The target was a bacterial DUF433 domain-containing protein: MIESRTLEGLISKDPQIHNGRPTIAGTGNTVRAIAIMYKQGLTPEEITVELPLSLAQVYAALTYYHLNTDEIEADIRRDSEAELKEKYGRSING

The starting antibody Fv, numbered sequentially along each chain, was: VH: QVQLVQSGAEVKKPGASVKVSCKAFGYTDTARPIHWVRQAPGQGLEWVGWIILAGGDSNYAQKFQGRVTMTRDTSISTAYMELSRLRSDDTAVYYCARPISSNPSRLIWGQGTMVTVSS VL: DIQMTQSPSSVSASVGDRVTIACRASESINIRLNWYQQRPGKAPQLLIYAASSLASGVPSRFSGSGSGTDFTLTINSLQPEDFATYYCQQAGNGTVTFGGGTKLEIK

In silico complex, binder last:
């Protein structure tokens, strides 16, 4: 194994953590959360301040997002749709 | 402009759970984290974790893993922190706080919720 | 786990005095350190971010310095409203940790 740090392993999927969503390895921070903040206009530097992460961790998440945009966007949409269905599906008049 | 309003004080017995709410008024950016910080009487500040309303994503301090659950209801702009298996040293004021969108380093704090755990 | 050691735990001073509060991290945090002021019965308020940058609306008598592991908050010419407790807080190293606080009291 090369001793240099690589991008491999910076993002992990663990079925026991956030239902297997891609996360920054060793943290509970999902790629989805980073992507949402990025899409709202936060720079990687601003994200490091808000989620106390390193810049390397933030860029790894954003790299994963840009390589896998359809996956992450579909996950975002699924939660939004589930929340709306739960809300209106339980509404007496809605 | 943004205000964070928390639920009222709670008195609990050891072993019980408590759920504290934090409602954001004027909060239009649900992608920013809401942090939870506690302060025992006469003691310093202790970070519990954060939650992002837009996806429900959260991260907890190691000390609280397994006892804390943070949830949200985006339709009413509200974050929740639930702490289980309470013990007397969980007695504290629990604050929610979030960054200002124009200055992400600056936090706006809720008024605090006193949780008292006593026999 | 980054430990934040703050000193002194309390200090007595008079209006007009200069006060210096120190904060040490157990490992380098670069400039990722914030300072908070907490008045009795109130929530904490940010004073300094990124070791030396004043938050919006903070008087220039407050200043911060340091990098790596050793950081200082200085208050020049204390005012009556400055008697409060001050906390340092590490940010951006995967966790959030506060110092133990420094209570600034009127002599």
């Amino acid at each position: 194994m090369i001793e240099s740090r690589t991008l491999e392993g910076l993002i992990s999927k663990d079925p026991q953590i956030h239902n297997g969503r891609p996360t920054i390895a060793g943290t509970g921070n999902t790629v989805r959360a980073i992507a949402i903040m990025y899409k709202q206009g936060l720079t990687p530097e601003e994200i490091t301040v808000e989620l106390p992460l390193s810049l390397a961790q933030v860029y790894a998440a954003l790299t994963y997002y840009h390589l896998n945009t359809d996956e992450i966007e579909a996950d975002i949409r699924r939660d939004s749709e589930a929340e709306l269905k739960e809300k209106y599906g339980r509404s007496i008049n809605g | 402009q943004v205000q964070l309003v928390q639920s009222g004080a709670e008195v609990k017995k050891p072993g019980a759970s408590v759920k504290v709410s934090c409602k954001a008024f004027g909060y239009t950016d649900t992608a920013r984290p809401i942090h939870w910080v506690r302060q025992a009487p006469g003691q310093g500040l202790e970070w519990v974790g954060w939650i992002i309303l837009a996806g429900g994503d959260s991260n907890y301090a190691q000390k609280f893993q397994g006892r804390v659950t943070m949830t949200r209801d985006t339709s009413i702009s509200t974050a929740y922190m639930e702490l289980s298996r309470l013990r007397s040293d969980d007695t504290a004021v629990y604050y929610c706080a979030r960054p200002i969108s124009s200055n992400p380093s600056r936090l706006i704090w809720g008024q605090g919720t006193m949780v008292t755990v006593s026999s | 786990d980054i430990q934040m050691t703050q000193s002194p735990s309390s200090v007595s001073a008079s209006v007009g005095d200069r006060v210096t509060i120190a904060c040490r991290a157990s490992e380098s945090i670069n400039i990722r350190l914030n300072w908070y002021q907490q008045r009795p019965g109130k929530a904490p308020q940010l004073l300094i971010y990124a070791a030396s940058s004043l938050a919006s609306g903070v008087p220039s008598r407050f200043s911060g310095s340091g990098s790596g592991t050793d950081f200082t908050l200085t208050i020049n010419s204390l005012q009556p409203e400055d008697f409060a407790t001050y906390y340092c807080q590490q940010a951006g190293n995967g966790t959030v940790t506060f110092g133990g606080g420094t209570k600034l009291e009127i002599k």

All structures and outcomes were computed rather than measured, with binding predicted from how a model scored the interface.

## Trial 1: heavy-chain D57→Q

Heavy-chain D57→Q was predicted to bind worse than the starting design, which served as the reference until a variant surpassed it. In CDR-H2, D57 had formed a salt bridge with target R32, hydrogen-bonded to T30 and rested against A33. The variant could not be placed reliably, but neutral glutamine would have forfeited the charge pairing.

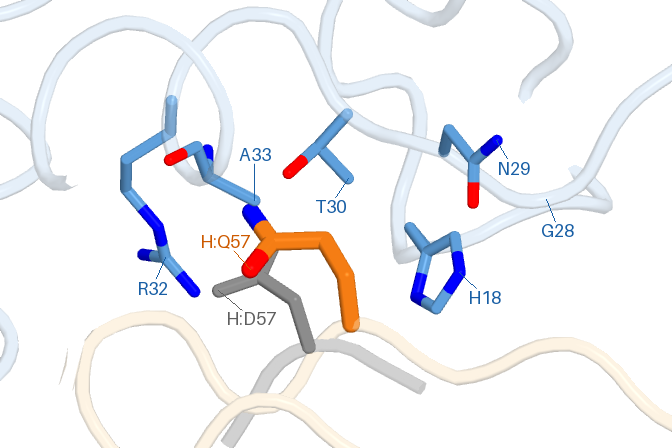
Heavy-chain D57→Q overlaid on the reference pose, with the old side chain gray, the new one orange and target residues, including T30, R32 and A33, blue. These views use one predicted model apiece and draw its polar contacts as dashes; the text goes by what most predictions agree on, which may be fewer bonds.

## Trial 2: light-chain G94→Y

Light-chain G94→Y was inferior by the score. This CDR-L3 glycine had shared a backbone-to-backbone hydrogen bond with target P52. No dependable binding geometry emerged for the variant, though a ring may have crowded the close approach that glycine allowed.

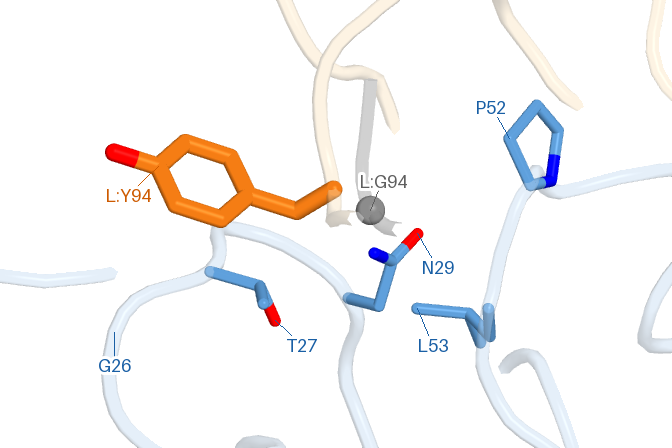
Light-chain G94→Y beside target G26, T27, N29, P52 and L53.

## Trial 3: heavy-chain R32→G

With heavy-chain R32→G, the Fv was predicted to bind worse. The CDR-H1 arginine had lain against target L42 and E50 and formed a salt bridge with the latter. Glycine offers neither bulk nor charge, a plausible reason for the decline, although the variant's pose was uncertain.

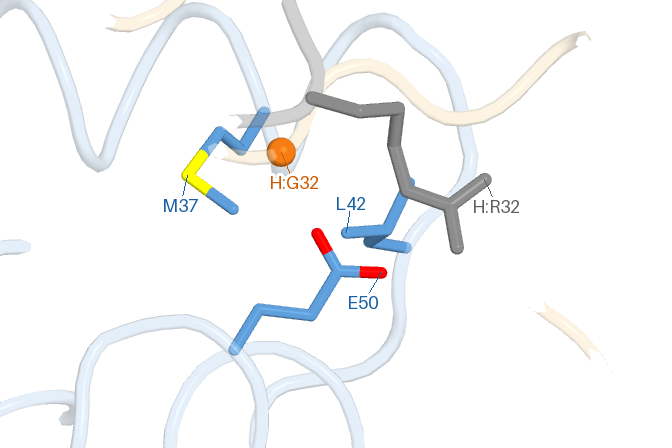
Heavy-chain R32→G with target M37, L42 and E50.

## Trial 4: light-chain G94→F

Light-chain G94→F was predicted to bind worse, leaving the reference unchanged. The complex was too uncertain to show whether the backbone bond to target P52 survived. Since phenylalanine lacks tyrosine's hydroxyl, their shared result pointed to bulk or lost flexibility as the problem.

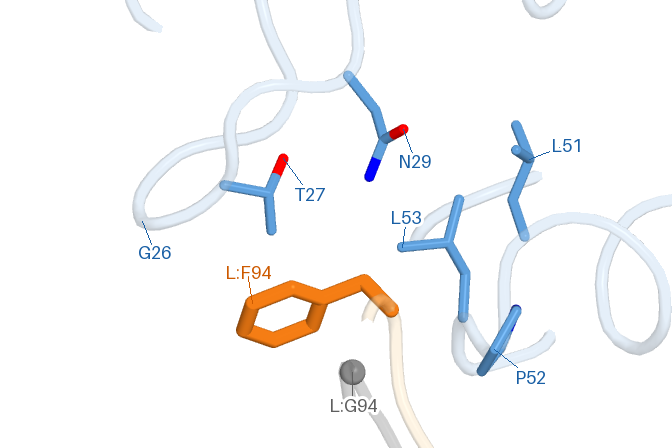
Light-chain G94→F near target T27, N29, L51 and P52.

## Trial 5: heavy-chain D29→N + P99→V

Heavy-chain D29→N + P99→V was far superior by the score and became the reference. In CDR-H1, residue 29 lost its negative charge and went from grazing target Q40 to grazing both Q40 and L42. In CDR-H3, valine lay against target E50 as proline had, but may have relaxed the loop's backbone. Heavy-chain S102 gained contact with target E46, while heavy-chain I52 shifted from target M37 to I36. Neither mutation was tested alone, so the credit could not be divided.

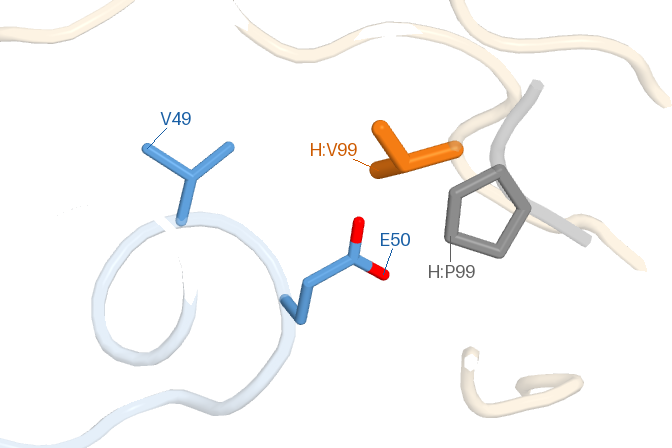
Heavy-chain P99→V beside target V49 and E50.

## Trial 6: light-chain R32→K

Light-chain R32→K was predicted to bind better and was carried forward. The CDR-L1 arginine had only brushed target L53, whereas lysine hydrogen-bonded to the backbone of T48 and L53. Its shorter side chain apparently placed a charged donor well for those carbonyls, outweighing the lost packing between heavy-chain N59 and target G28.

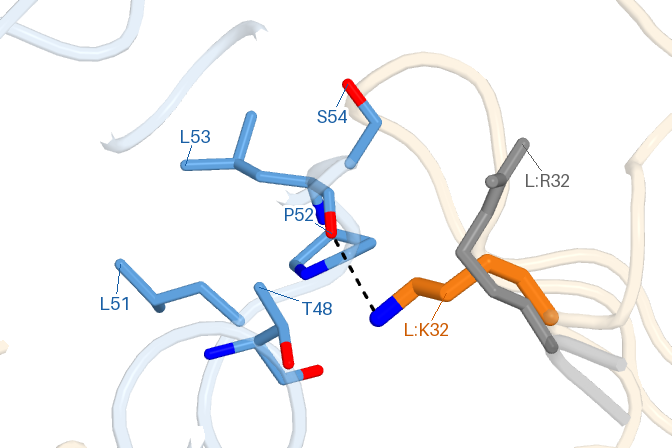
Light-chain R32→K with target T48, L51, P52 and L53.

## Trial 7: light-chain G92→A

Light-chain G92→A was superior by the score and joined the reference. Both residues made only marginal contact with target P52, so the contacts did not explain the gain. Alanine may have steadied CDR-L3 by restricting its backbone.

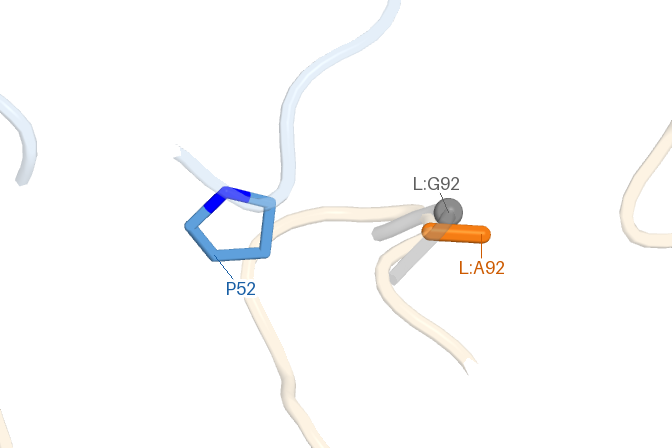
Light-chain G92→A next to target P52.

## Trial 8: heavy-chain R32→Y + light-chain K32→Y

Heavy-chain R32→Y + light-chain K32→Y was predicted to bind far worse. The heavy-chain tyrosine still met target L42 and E50, but without the salt bridge. The light-chain tyrosine lost the hydrogen bonds to target T48 and L53 and merely skimmed S54 and L55. Heavy-chain A31 and W50 also lost contacts, although heavy-chain I52 regained target M37. Either missing cation could have contributed.

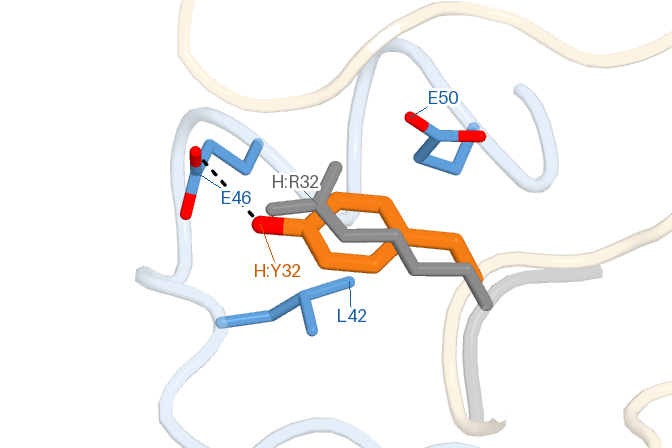
Heavy-chain R32→Y with target L42, E46 and E50.

## Trial 9: heavy-chain R32→W

Heavy-chain R32→W was far inferior by the score. Tryptophan kept the packing against target L42 and E50 but not the salt bridge, suggesting that bulk could not replace charge. The effects also spread: heavy-chain A31 parted from target I36, heavy-chain P33 left target M37 and L51, and heavy-chain D73 came near the like-charged target E83.

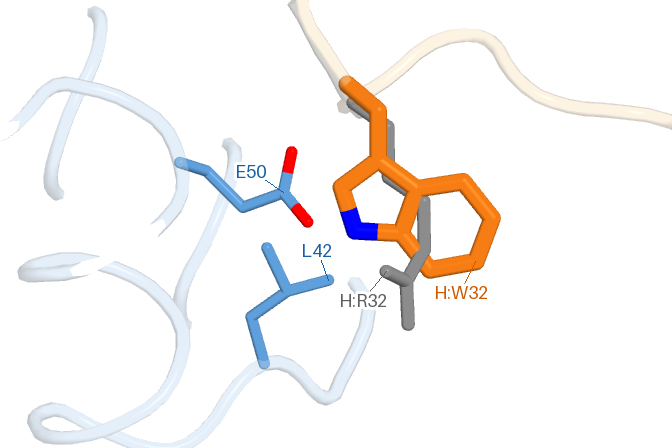
Heavy-chain R32→W beside target L42 and E50.

## Trial 10: heavy-chain A54→W

The heavy-chain A54→W variant was predicted to bind worse. Where the CDR-H2 alanine had scarcely reached target I36, tryptophan pressed against R32, I36, I76 and D79. However, heavy-chain G55 lost its backbone hydrogen bond to target R32, and heavy-chain I52 its contact with target I36. The added packing seemingly did not repay this disturbance of the loop.

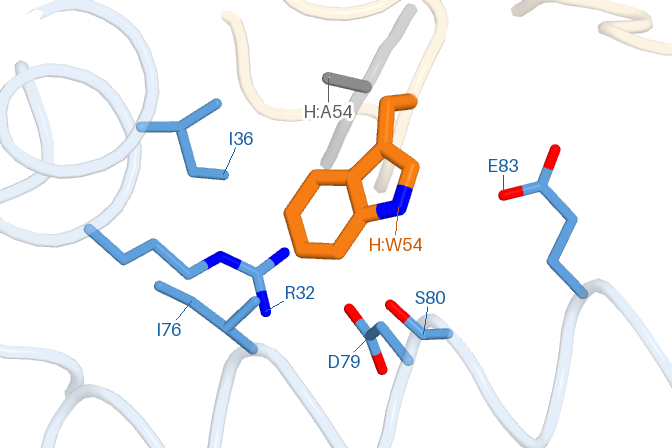
Heavy-chain A54→W among target R32, I36, I76 and D79.

## Trial 11: heavy-chain N29→D + D57→G

Heavy-chain N29→D + D57→G was far inferior to the reference by the score. The restored aspartate made no consistent contact, while glycine gave up target T30 and A33 and reduced the salt bridge with R32 to a glancing touch. Packing against target I36 and E46 was lost elsewhere. The result fitted a need for heavy-chain D57, as in trial 1, but did not isolate it.

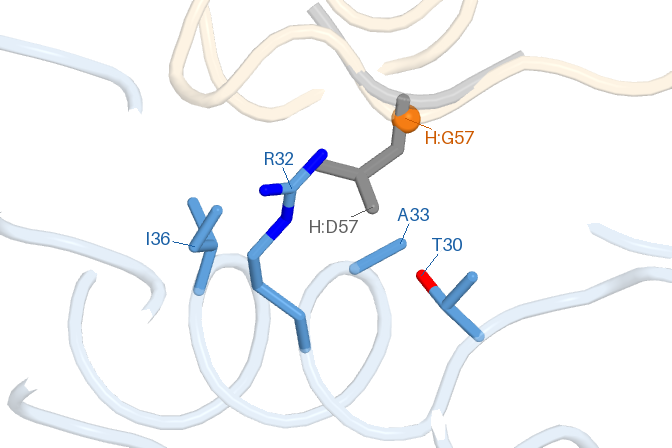
Heavy-chain D57→G with target T30, R32, A33 and I36.

## Trial 12: light-chain A91→S

Light-chain A91→S left predicted binding essentially unchanged and was not retained. Either small residue at this CDR-L3 position sat against target P52, and the hydroxyl brought no evident benefit.

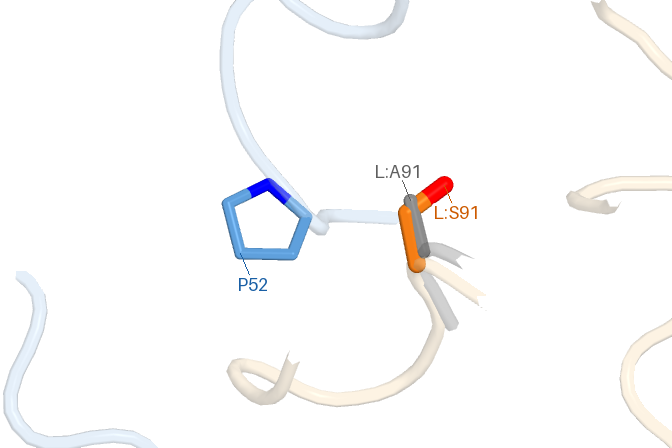
Light-chain A91→S beside target P52.

## Trial 13: light-chain G94→L

Light-chain G94→L was predicted to bind far worse. Leucine packed against target V49, but the backbone bond to P52 disappeared. Light-chain K32 also lost its bond to target T48, and heavy-chain W50 and S102 separated from target A33 and E46, respectively. Making room for a large side chain probably unsettled both chains.

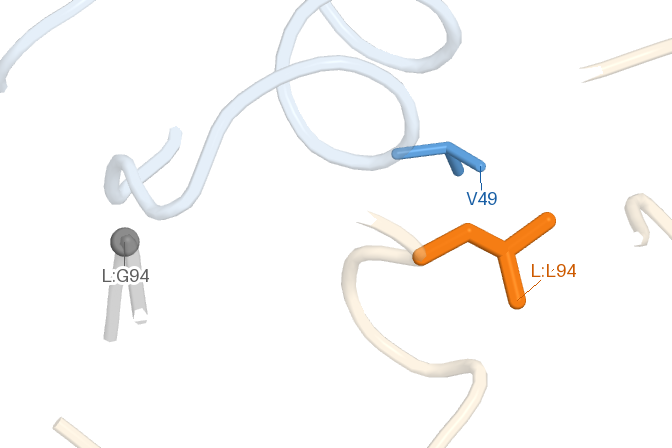
Light-chain G94→L near target V49, with the earlier binder overlaid on the new pose.

## Trial 14: light-chain N93→S

By the score, light-chain N93→S was inferior. The CDR-L3 asparagine had lightly touched target T27, P52 and Q57, and serine did the same with G26, T27 and P52. Such faint contacts offered no clear explanation.

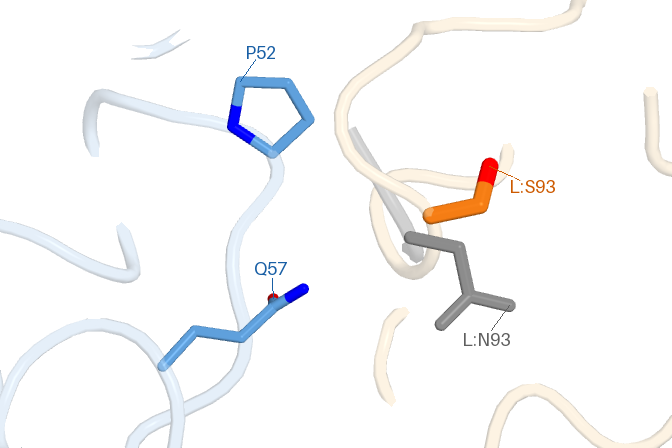
Light-chain N93→S with target P52 and Q57.

## Trial 15: light-chain K32→R + Y49→R

Light-chain K32→R + Y49→R scored about level with the reference and was not adopted. Unlike in the starting design, light-chain R32 hydrogen-bonded to the backbone of target T48, L51 and L53, suggesting that either cation could serve in suitable surroundings. At framework position 49, arginine lay against target V49 as tyrosine had. Heavy-chain S102 also reached target V49, and light-chain N93 gained a backbone bond to target P52, without net benefit.

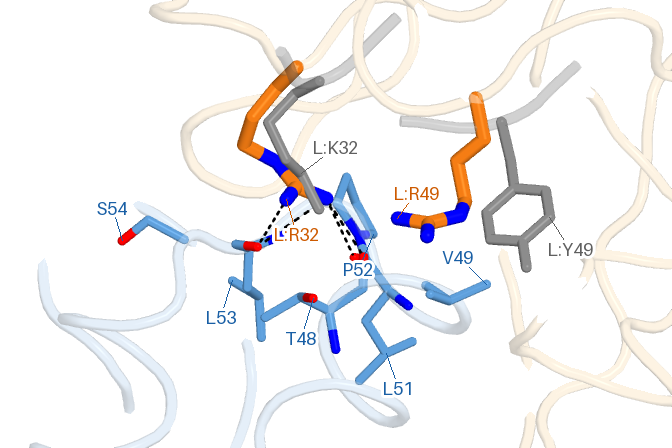
Light-chain K32→R + Y49→R with target T48, V49, L51 and L53.

## Trial 16: heavy-chain S105→V

Heavy-chain S105→V was predicted to bind better and became the reference. The CDR-H3 serine had hardly met target V49, whereas valine packed against it, plausibly because a branched, nonpolar side chain suited that hydrophobic partner. A hydrogen bond also formed between the backbones of light-chain N93 and target P52.

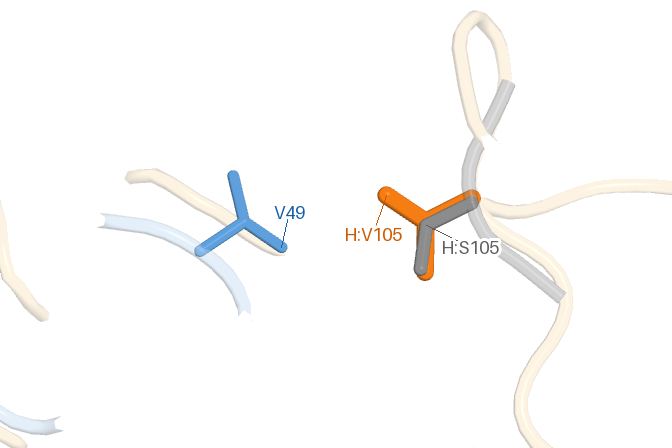
Heavy-chain S105→V next to target V49.

## Trial 17: light-chain A91→S

Repeated on the new reference, light-chain A91→S made no appreciable difference to the score and was set aside. Serine preserved alanine's packing against target P52. The backbone bond between light-chain N93 and target P52 was lost, hinting that it contributed little by itself.

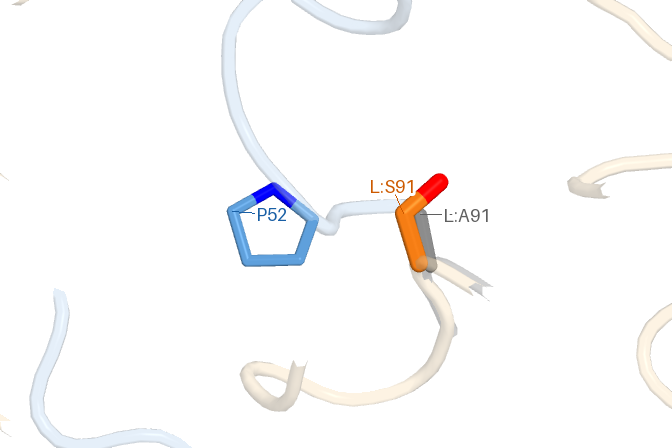
Light-chain A91→S with target P52.

## The final design and the target's preferences

The best design came from trial 16 and was predicted to bind far better than the start, with a confidently modelled interface. It carried heavy-chain D29→N + P99→V + S105→V and light-chain R32→K + G92→A.

Its sequence was: VH: QVQLVQSGAEVKKPGASVKVSCKAFGYTNTARPIHWVRQAPGQGLEWVGWIILAGGDSNYAQKFQGRVTMTRDTSISTAYMELSRLRSDDTAVYYCARVISSNPVRLIWGQGTMVTVSS VL: DIQMTQSPSSVSASVGDRVTIACRASESINIKLNWYQQRPGKAPQLLIYAASSLASGVPSRFSGSGSGTDFTLTINSLQPEDFATYYCQQAANGTVTFGGGTKLEIK

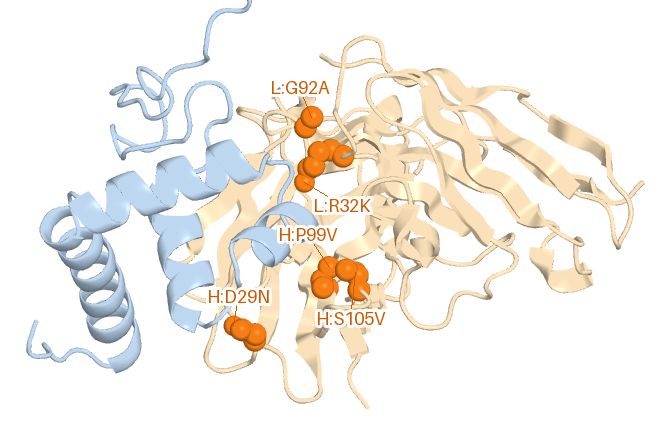
The final complex, with the target pale blue, the binder pale orange and side chains differing from the start shown as orange spheres.

The predictions favored complementary charges at two heavy-chain positions: R32 facing target E50, and D57 facing target R32. Heavy-chain A31, P33, W50 and I52, though never varied, covered the nonpolar target residues A33, I36, M37 and L51. Valine was preferred at heavy-chain 105, against target V49, while heavy-chain N29 and V99 were favored as a pair.

On the light chain, the predictions favored a cationic donor at position 32 that reached the backbone of target T48 and L53. Around target P52 they favored a compact CDR-L3, with alanine or serine at 91, alanine at 92, asparagine over serine at 93 and glycine at 94. They weighed against removing the charge of heavy-chain R32 or D57, and against bulk at light-chain 94 or heavy-chain 54, even where it added contacts.